# Tuning an antibody Fv against a Thermococcus DUF86 protein

The target was a DUF86 domain-containing protein from Thermococcus.

Target sequence: MKVRELLEILDETIAAVRIAIVSNQQRALESPHTSYEFTQRAIELQEDLDDLLKARDLLTRLDPEDDVENHFSREELEKFLKLLELLQKADAHAY

Starting Fv, numbered sequentially along each chain: VH: EVQLVESGGGLVKPGGSLKLSCAASGFTFSSSWMSWVRQTPEKRLEWVAMINRDGSNKYYPDSVKGRFTISRDNAKNTLYLQMSSLRSEDTAMYYCARGPRLLGFDYWGQGTLVTVSA VL: DIQMTQSPASQSASLGESVTITCLASQTVGEILAWYQQKPGKSPQLLIYAADLLQDGVPSRFSGSGSGTKFSFKISSLQAEDFVSYYCQQSNSYPYTFGGGTKLEIK

Every structure and binding outcome described here was computed rather than measured.

## Light-chain D52E and N92F

The first mutant, light-chain D52E with N92F, left computed binding about the same. In CDR-L2, either acid only grazed target K82. In CDR-L3, phenylalanine traded a hydrogen bond to the target's A94 backbone and contact with Y95 for packing against target A92. The starting design remained the running best.

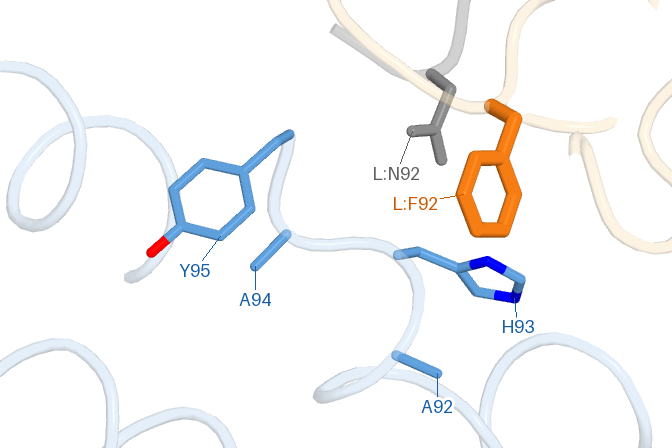
Light-chain N92F beside target A92, A94 and Y95, with the old side chain gray, the new one orange and target residues blue. In every panel, a dashed line is a polar contact in that particular model; the text follows the consensus of the predictions, so the two can differ.

## Heavy-chain Y59S and light-chain I32L

Computed binding went up with heavy-chain Y59S and light-chain I32L, and both were kept. The CDR-H2 tyrosine had rested against target Q40, which serine only brushed, and the CDR-L1 position lost steady contact with target L86. Hydrogen bonds appeared elsewhere, including heavy-chain N57 to target Q40 and light-chain Y96 to target E44. Removing the ring may have let neighbors settle, though neither substitution was tested alone.

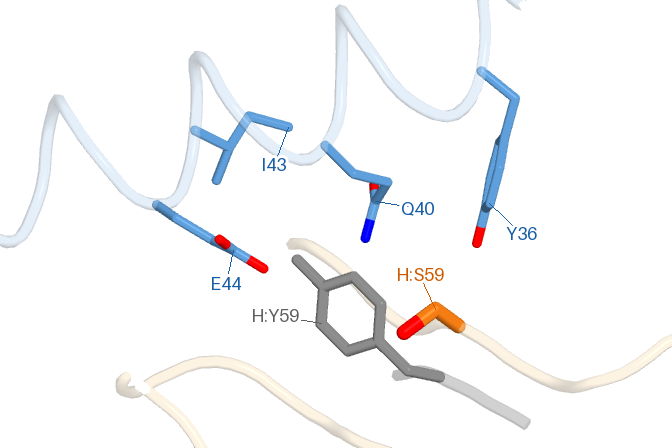
Heavy-chain Y59S with target Y36, Q40, I43 and E44.

## Light-chain L53I and D56T

Light-chain L53I and D56T, both in CDR-L2, made no appreciable difference to predicted binding and were dropped. Isoleucine lay against target K82 as leucine had, and position 56 stayed peripheral, skimming target E75 instead of K79.

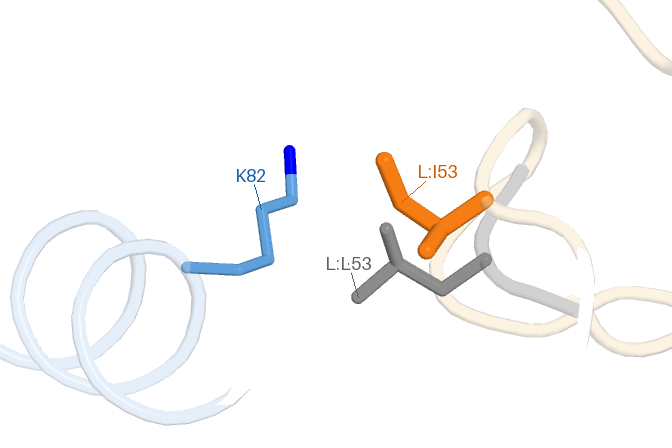
Light-chain L53I next to target K82.

## Heavy-chain W33H

Heavy-chain W33H was predicted to strengthen binding and joined the running best. The CDR-H1 tryptophan had covered target I43, E44 and E47 and hydrogen-bonded to E47. Histidine kept that bond without the packing, while heavy-chain N57 settled against target Q40. A compact polar ring may suit this acidic stretch of helix better than a bulky indole.

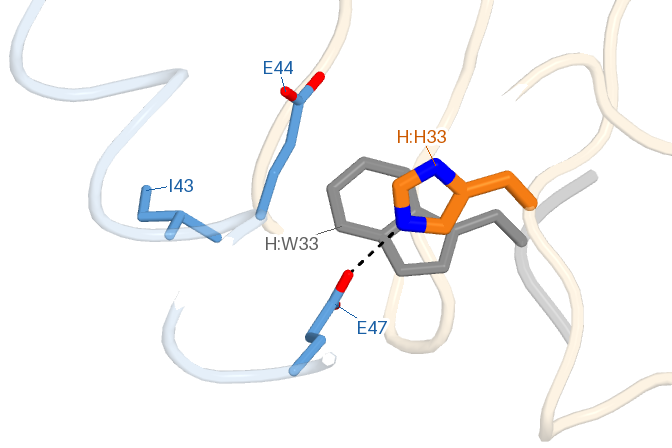
Heavy-chain W33H with target I43, E44 and E47.

## Light-chain L32R

With light-chain L32R, computed binding went down, so leucine stayed. In the running best, that leucine now lay against target L86. Arginine gave up this hydrophobic contact and brought its positive charge near target R41, a probable source of repulsion.

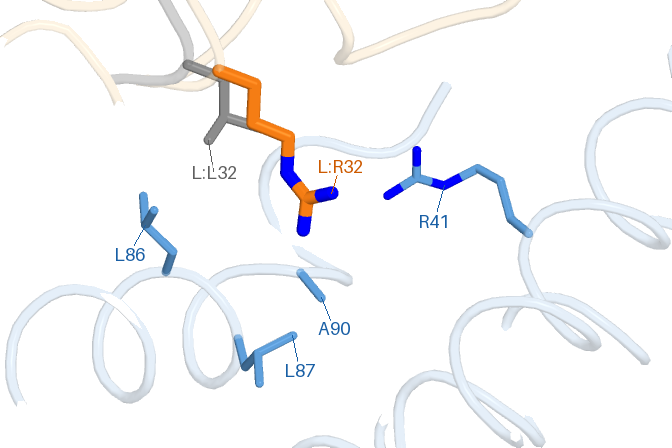
Light-chain L32R among target R41, L86, L87 and A90.

## Heavy-chain R53K

Heavy-chain R53K was predicted to weaken binding and was discarded. The CDR-H2 arginine had leaned on target E47 while forming a salt bridge with D51. Lysine preserved the bridge but not the packing, suggesting that arginine's shape mattered as well as its charge.

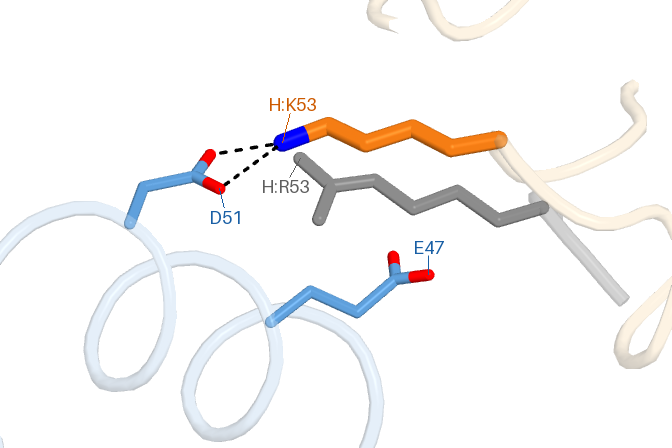
Heavy-chain R53K with target E47 and D51.

## Heavy-chain R53N and R101P

Pairing heavy-chain R53N with R101P sent computed binding sharply down, and neither was kept. R53 had bridged to target D51, and R101, in CDR-H3, to target E44 and D48. The mutant could not be placed reliably, so its contacts were unknown. Losing both charges opposite an acidic surface was a plausible cause, and proline may also have distorted the loop.

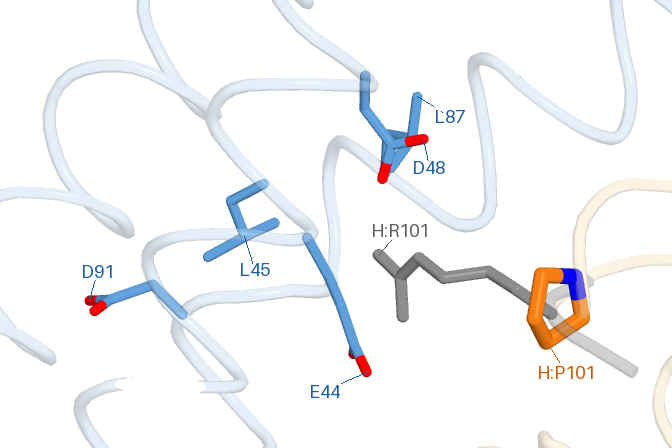
Heavy-chain R101P with target E44, D48, L87 and D91.

## Heavy-chain S56R, N57T and P100G

The mutant combining heavy-chain S56R, N57T and P100G raised computed binding and became the running best. In CDR-H2, arginine just reached target I43, where serine had made no lasting contact, and threonine preserved the packing against target Q40 and I43. Neither proline nor glycine at position 100 engaged the target, but heavy-chain H33 gained contact with target E44. The loops may have adjusted, though no single substitution could be credited.

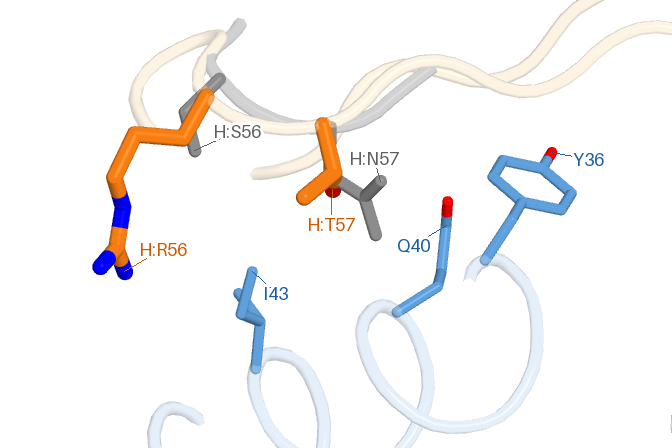
Heavy-chain N57T and S56R with target Y36, Q40 and I43.

## Heavy-chain H33W, R56D and S59Y

Computed binding fell steeply with heavy-chain H33W, R56D and S59Y, which were set aside. The restored tryptophan lay against target E44 and E47, the tyrosine against Q40, and aspartate lost the glancing contact with target I43. The contacts alone did not explain so large a fall, though added bulk and negative charge near an acidic helix may have contributed.

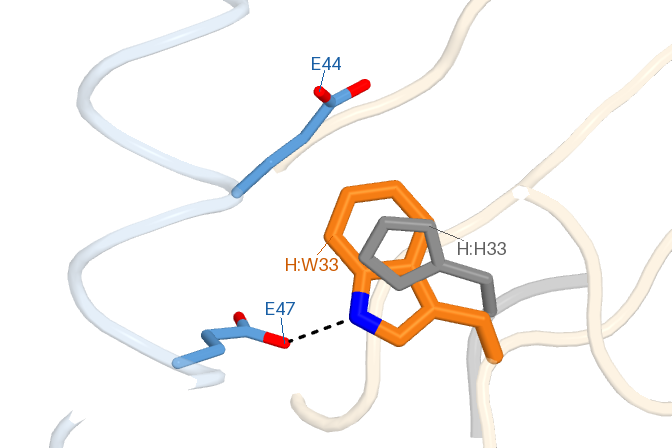
Heavy-chain H33W with target E44 and E47.

## Heavy-chain R101K

On its own, heavy-chain R101K was predicted to weaken binding greatly, so arginine was retained. It had lain along target E44 and formed a salt bridge with D48, whereas lysine sat against target L83. Neighboring heavy-chain L102 moved from target L87 to L86. Positive charge alone apparently could not replace the broad guanidinium group in holding CDR-H3 to the acidic patch.

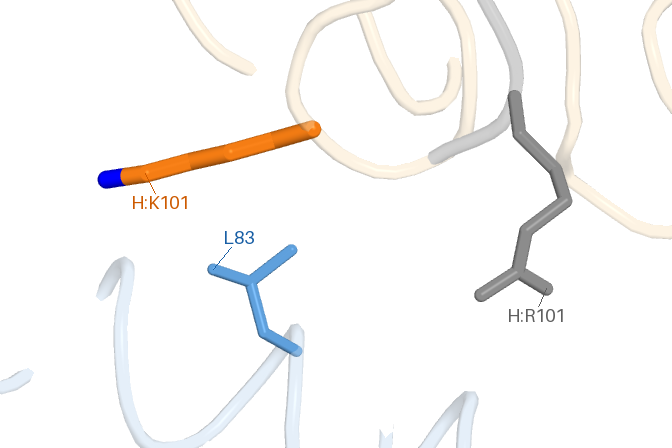
Heavy-chain R101K near target L83, with the old binder laid onto the new pose.

## Heavy-chain N52I and R101S, light-chain Y94N

Heavy-chain N52I and R101S, together with light-chain Y94N, drove computed binding far down and were rejected. Heavy-chain N52 had hydrogen-bonded to target E47, R101 had paired with target D48, and light-chain Y94 had hydrogen-bonded to target E44. No dependable arrangement emerged for the mutant, perhaps because these acids lost partners all at once.

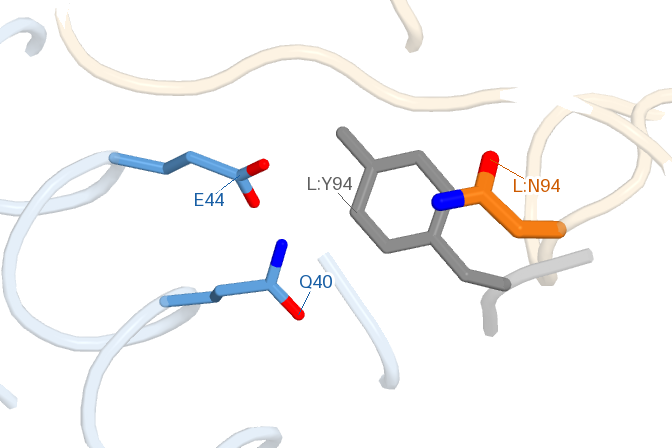
Light-chain Y94N with target Q40 and E44.

## Heavy-chain H33W, R53Q and S59Y

A large drop in computed binding followed heavy-chain H33W, R53Q and S59Y, leaving the running best unchanged. The modelled complex was too uncertain to read. Glutamine could not reproduce arginine's salt bridge to target D51, but the larger rings returning beside target E44 and Q40 may have shared the blame.

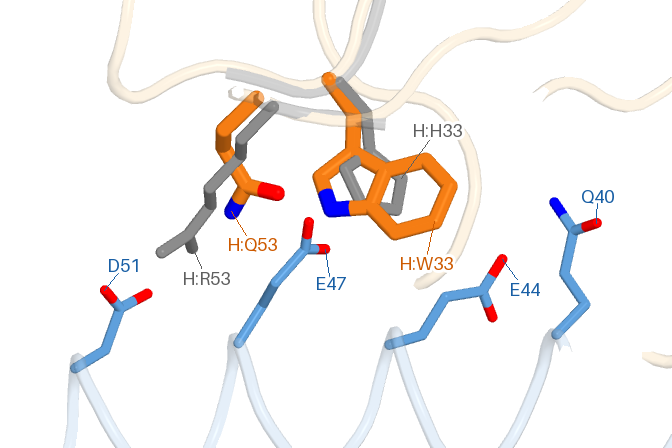
Heavy-chain H33W and R53Q, laid onto the earlier design's pose, with target Q40, E44, E47 and D51.

## Heavy-chain T57V, light-chain Y49Q and Y94Q

Heavy-chain T57V with light-chain Y49Q and Y94Q lowered computed binding, and none was carried forward. Valine matched threonine's packing against target Q40 and I43. In the light chain, glutamine at framework position 49 scarcely reached target K79, where tyrosine had rested, and at 94 it lost contact with target Q40 and E44, hydrogen bond included. The missing tyrosines seemed the likelier cause.

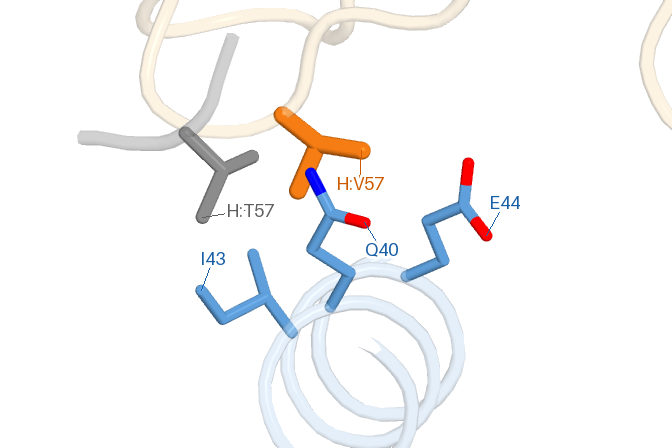
Heavy-chain T57V with target Q40, I43 and E44.

## Heavy-chain H33W and R101K

Together, heavy-chain H33W and R101K were predicted to weaken binding severely and were dropped. Tryptophan maintained the hydrogen bond to target E47, but lysine again left target E44 and D48 for L83. Since R101K alone had caused a large fall, it probably sufficed here too.

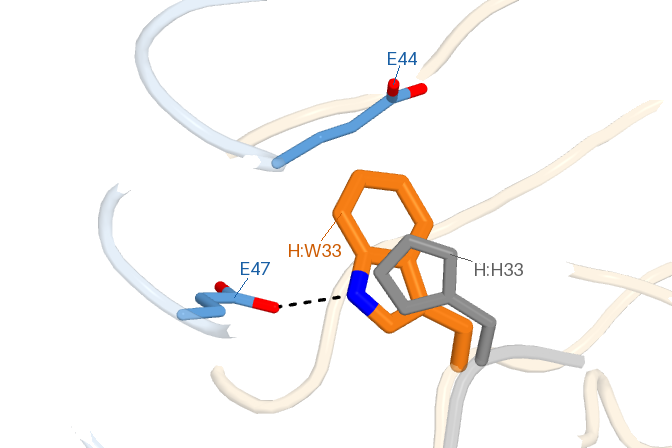
Heavy-chain H33W beside target E44 and E47.

## Heavy-chain L103S

Computed binding rose with heavy-chain L103S, which entered the running best. This CDR-H3 leucine had only brushed target K79, and serine made no persistent contact, so the benefit was probably indirect. Heavy-chain L102 shifted from target L83 to L86, and heavy-chain R56 settled onto target I43. However, heavy-chain R101 lost its bridge to target D48 and approached the like-charged R41, so the contacts explained the gain only partly.

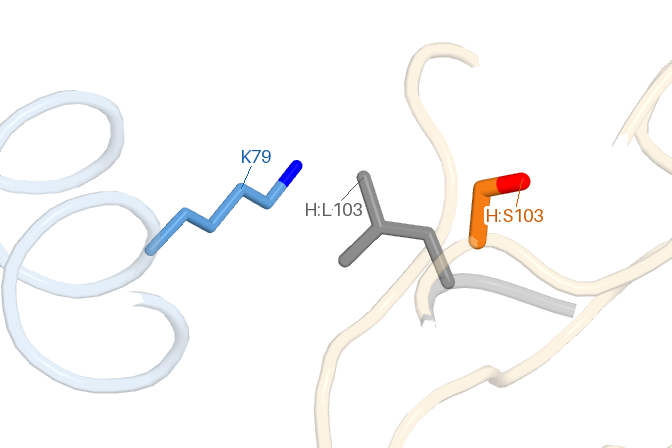
Heavy-chain L103S near target K79.

## Heavy-chain K58L and R101E

The heavy-chain K58L and R101E mutant brought computed binding down and was not kept. Position 58 hydrogen-bonded to target Y36 through its backbone with either side chain. Glutamate at 101 gained a salt bridge to target R41 and a hydrogen bond to H93, but forfeited the bridge to target E44 and sat near D48. The surrounding acids may have outweighed the new partners.

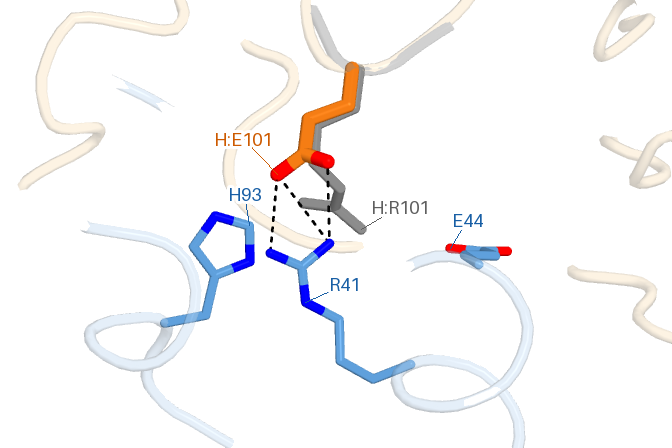
Heavy-chain R101E with target R41, E44 and H93.

## Heavy-chain R53L

Heavy-chain R53L was predicted to weaken binding, and arginine stayed. Its hydrogen bonds with target E47 and salt bridge to D51 gave way to leucine resting on target D50. The Fv shifted, and heavy-chain H33 and N52 lost their original hydrogen bonds to target E47, suggesting that arginine had helped keep the interface in register.

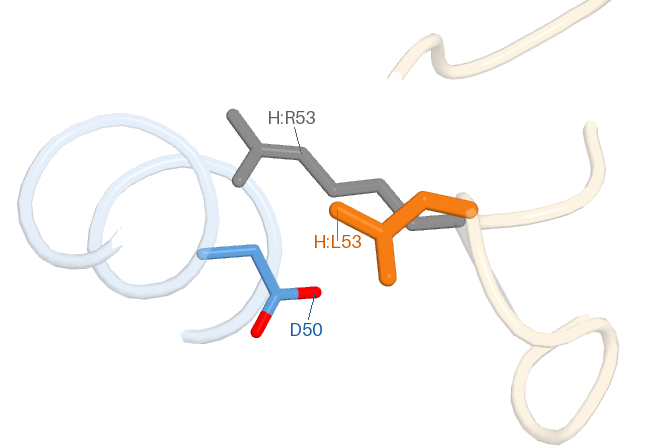
Heavy-chain R53L near target D50, with the old binder laid onto the new pose.

## The design with heavy-chain W33H, S56R, N57T, Y59S, P100G and L103S and light-chain I32L

The best design overall carried these seven substitutions. Its computed binding was far above that of the starting Fv, and its interface was predicted with confidence.

Final sequence: VH: EVQLVESGGGLVKPGGSLKLSCAASGFTFSSSHMSWVRQTPEKRLEWVAMINRDGRTKSYPDSVKGRFTISRDNAKNTLYLQMSSLRSEDTAMYYCARGGRLSGFDYWGQGTLVTVSA VL: DIQMTQSPASQSASLGESVTITCLASQTVGELLAWYQQKPGKSPQLLIYAADLLQDGVPSRFSGSGSGTKFSFKISSLQAEDFVSYYCQQSNSYPYTFGGGTKLEIK

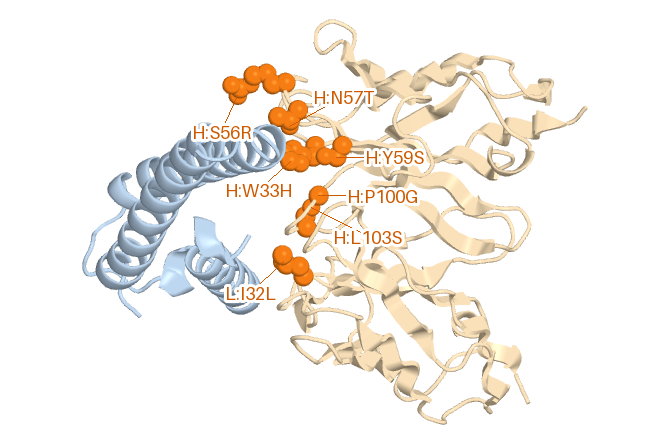
The final complex, with the target pale blue, the binder pale orange and the side chains that differ from the start as orange spheres.

The predictions favored hydrogen-bond donors and arginines facing the target's acidic helix. Heavy-chain H33 and N52 bonded to target E47, heavy-chain R53 bridged to target D51, and heavy-chain R101 and light-chain Y94 met target E44. Beside them, heavy-chain R56 and T57 packed around target I43, and the small, polar heavy-chain S59 bonded to target Q40. Further along the target, L86 and L87 took a hydrophobic partner in heavy-chain L102, while its K79 and K82 paired with the light-chain acids E31, D52 and D56.

The models preferred histidine to tryptophan at heavy-chain 33, and serine to leucine at 103. They argued against replacing heavy-chain R53 or R101, even with lysine, and against arginine at light-chain 32. Less certainly, because those substitutions came in groups, they also disfavored losing heavy-chain N52 or the light-chain tyrosines at 49 and 94, or restoring tyrosine at heavy-chain 59.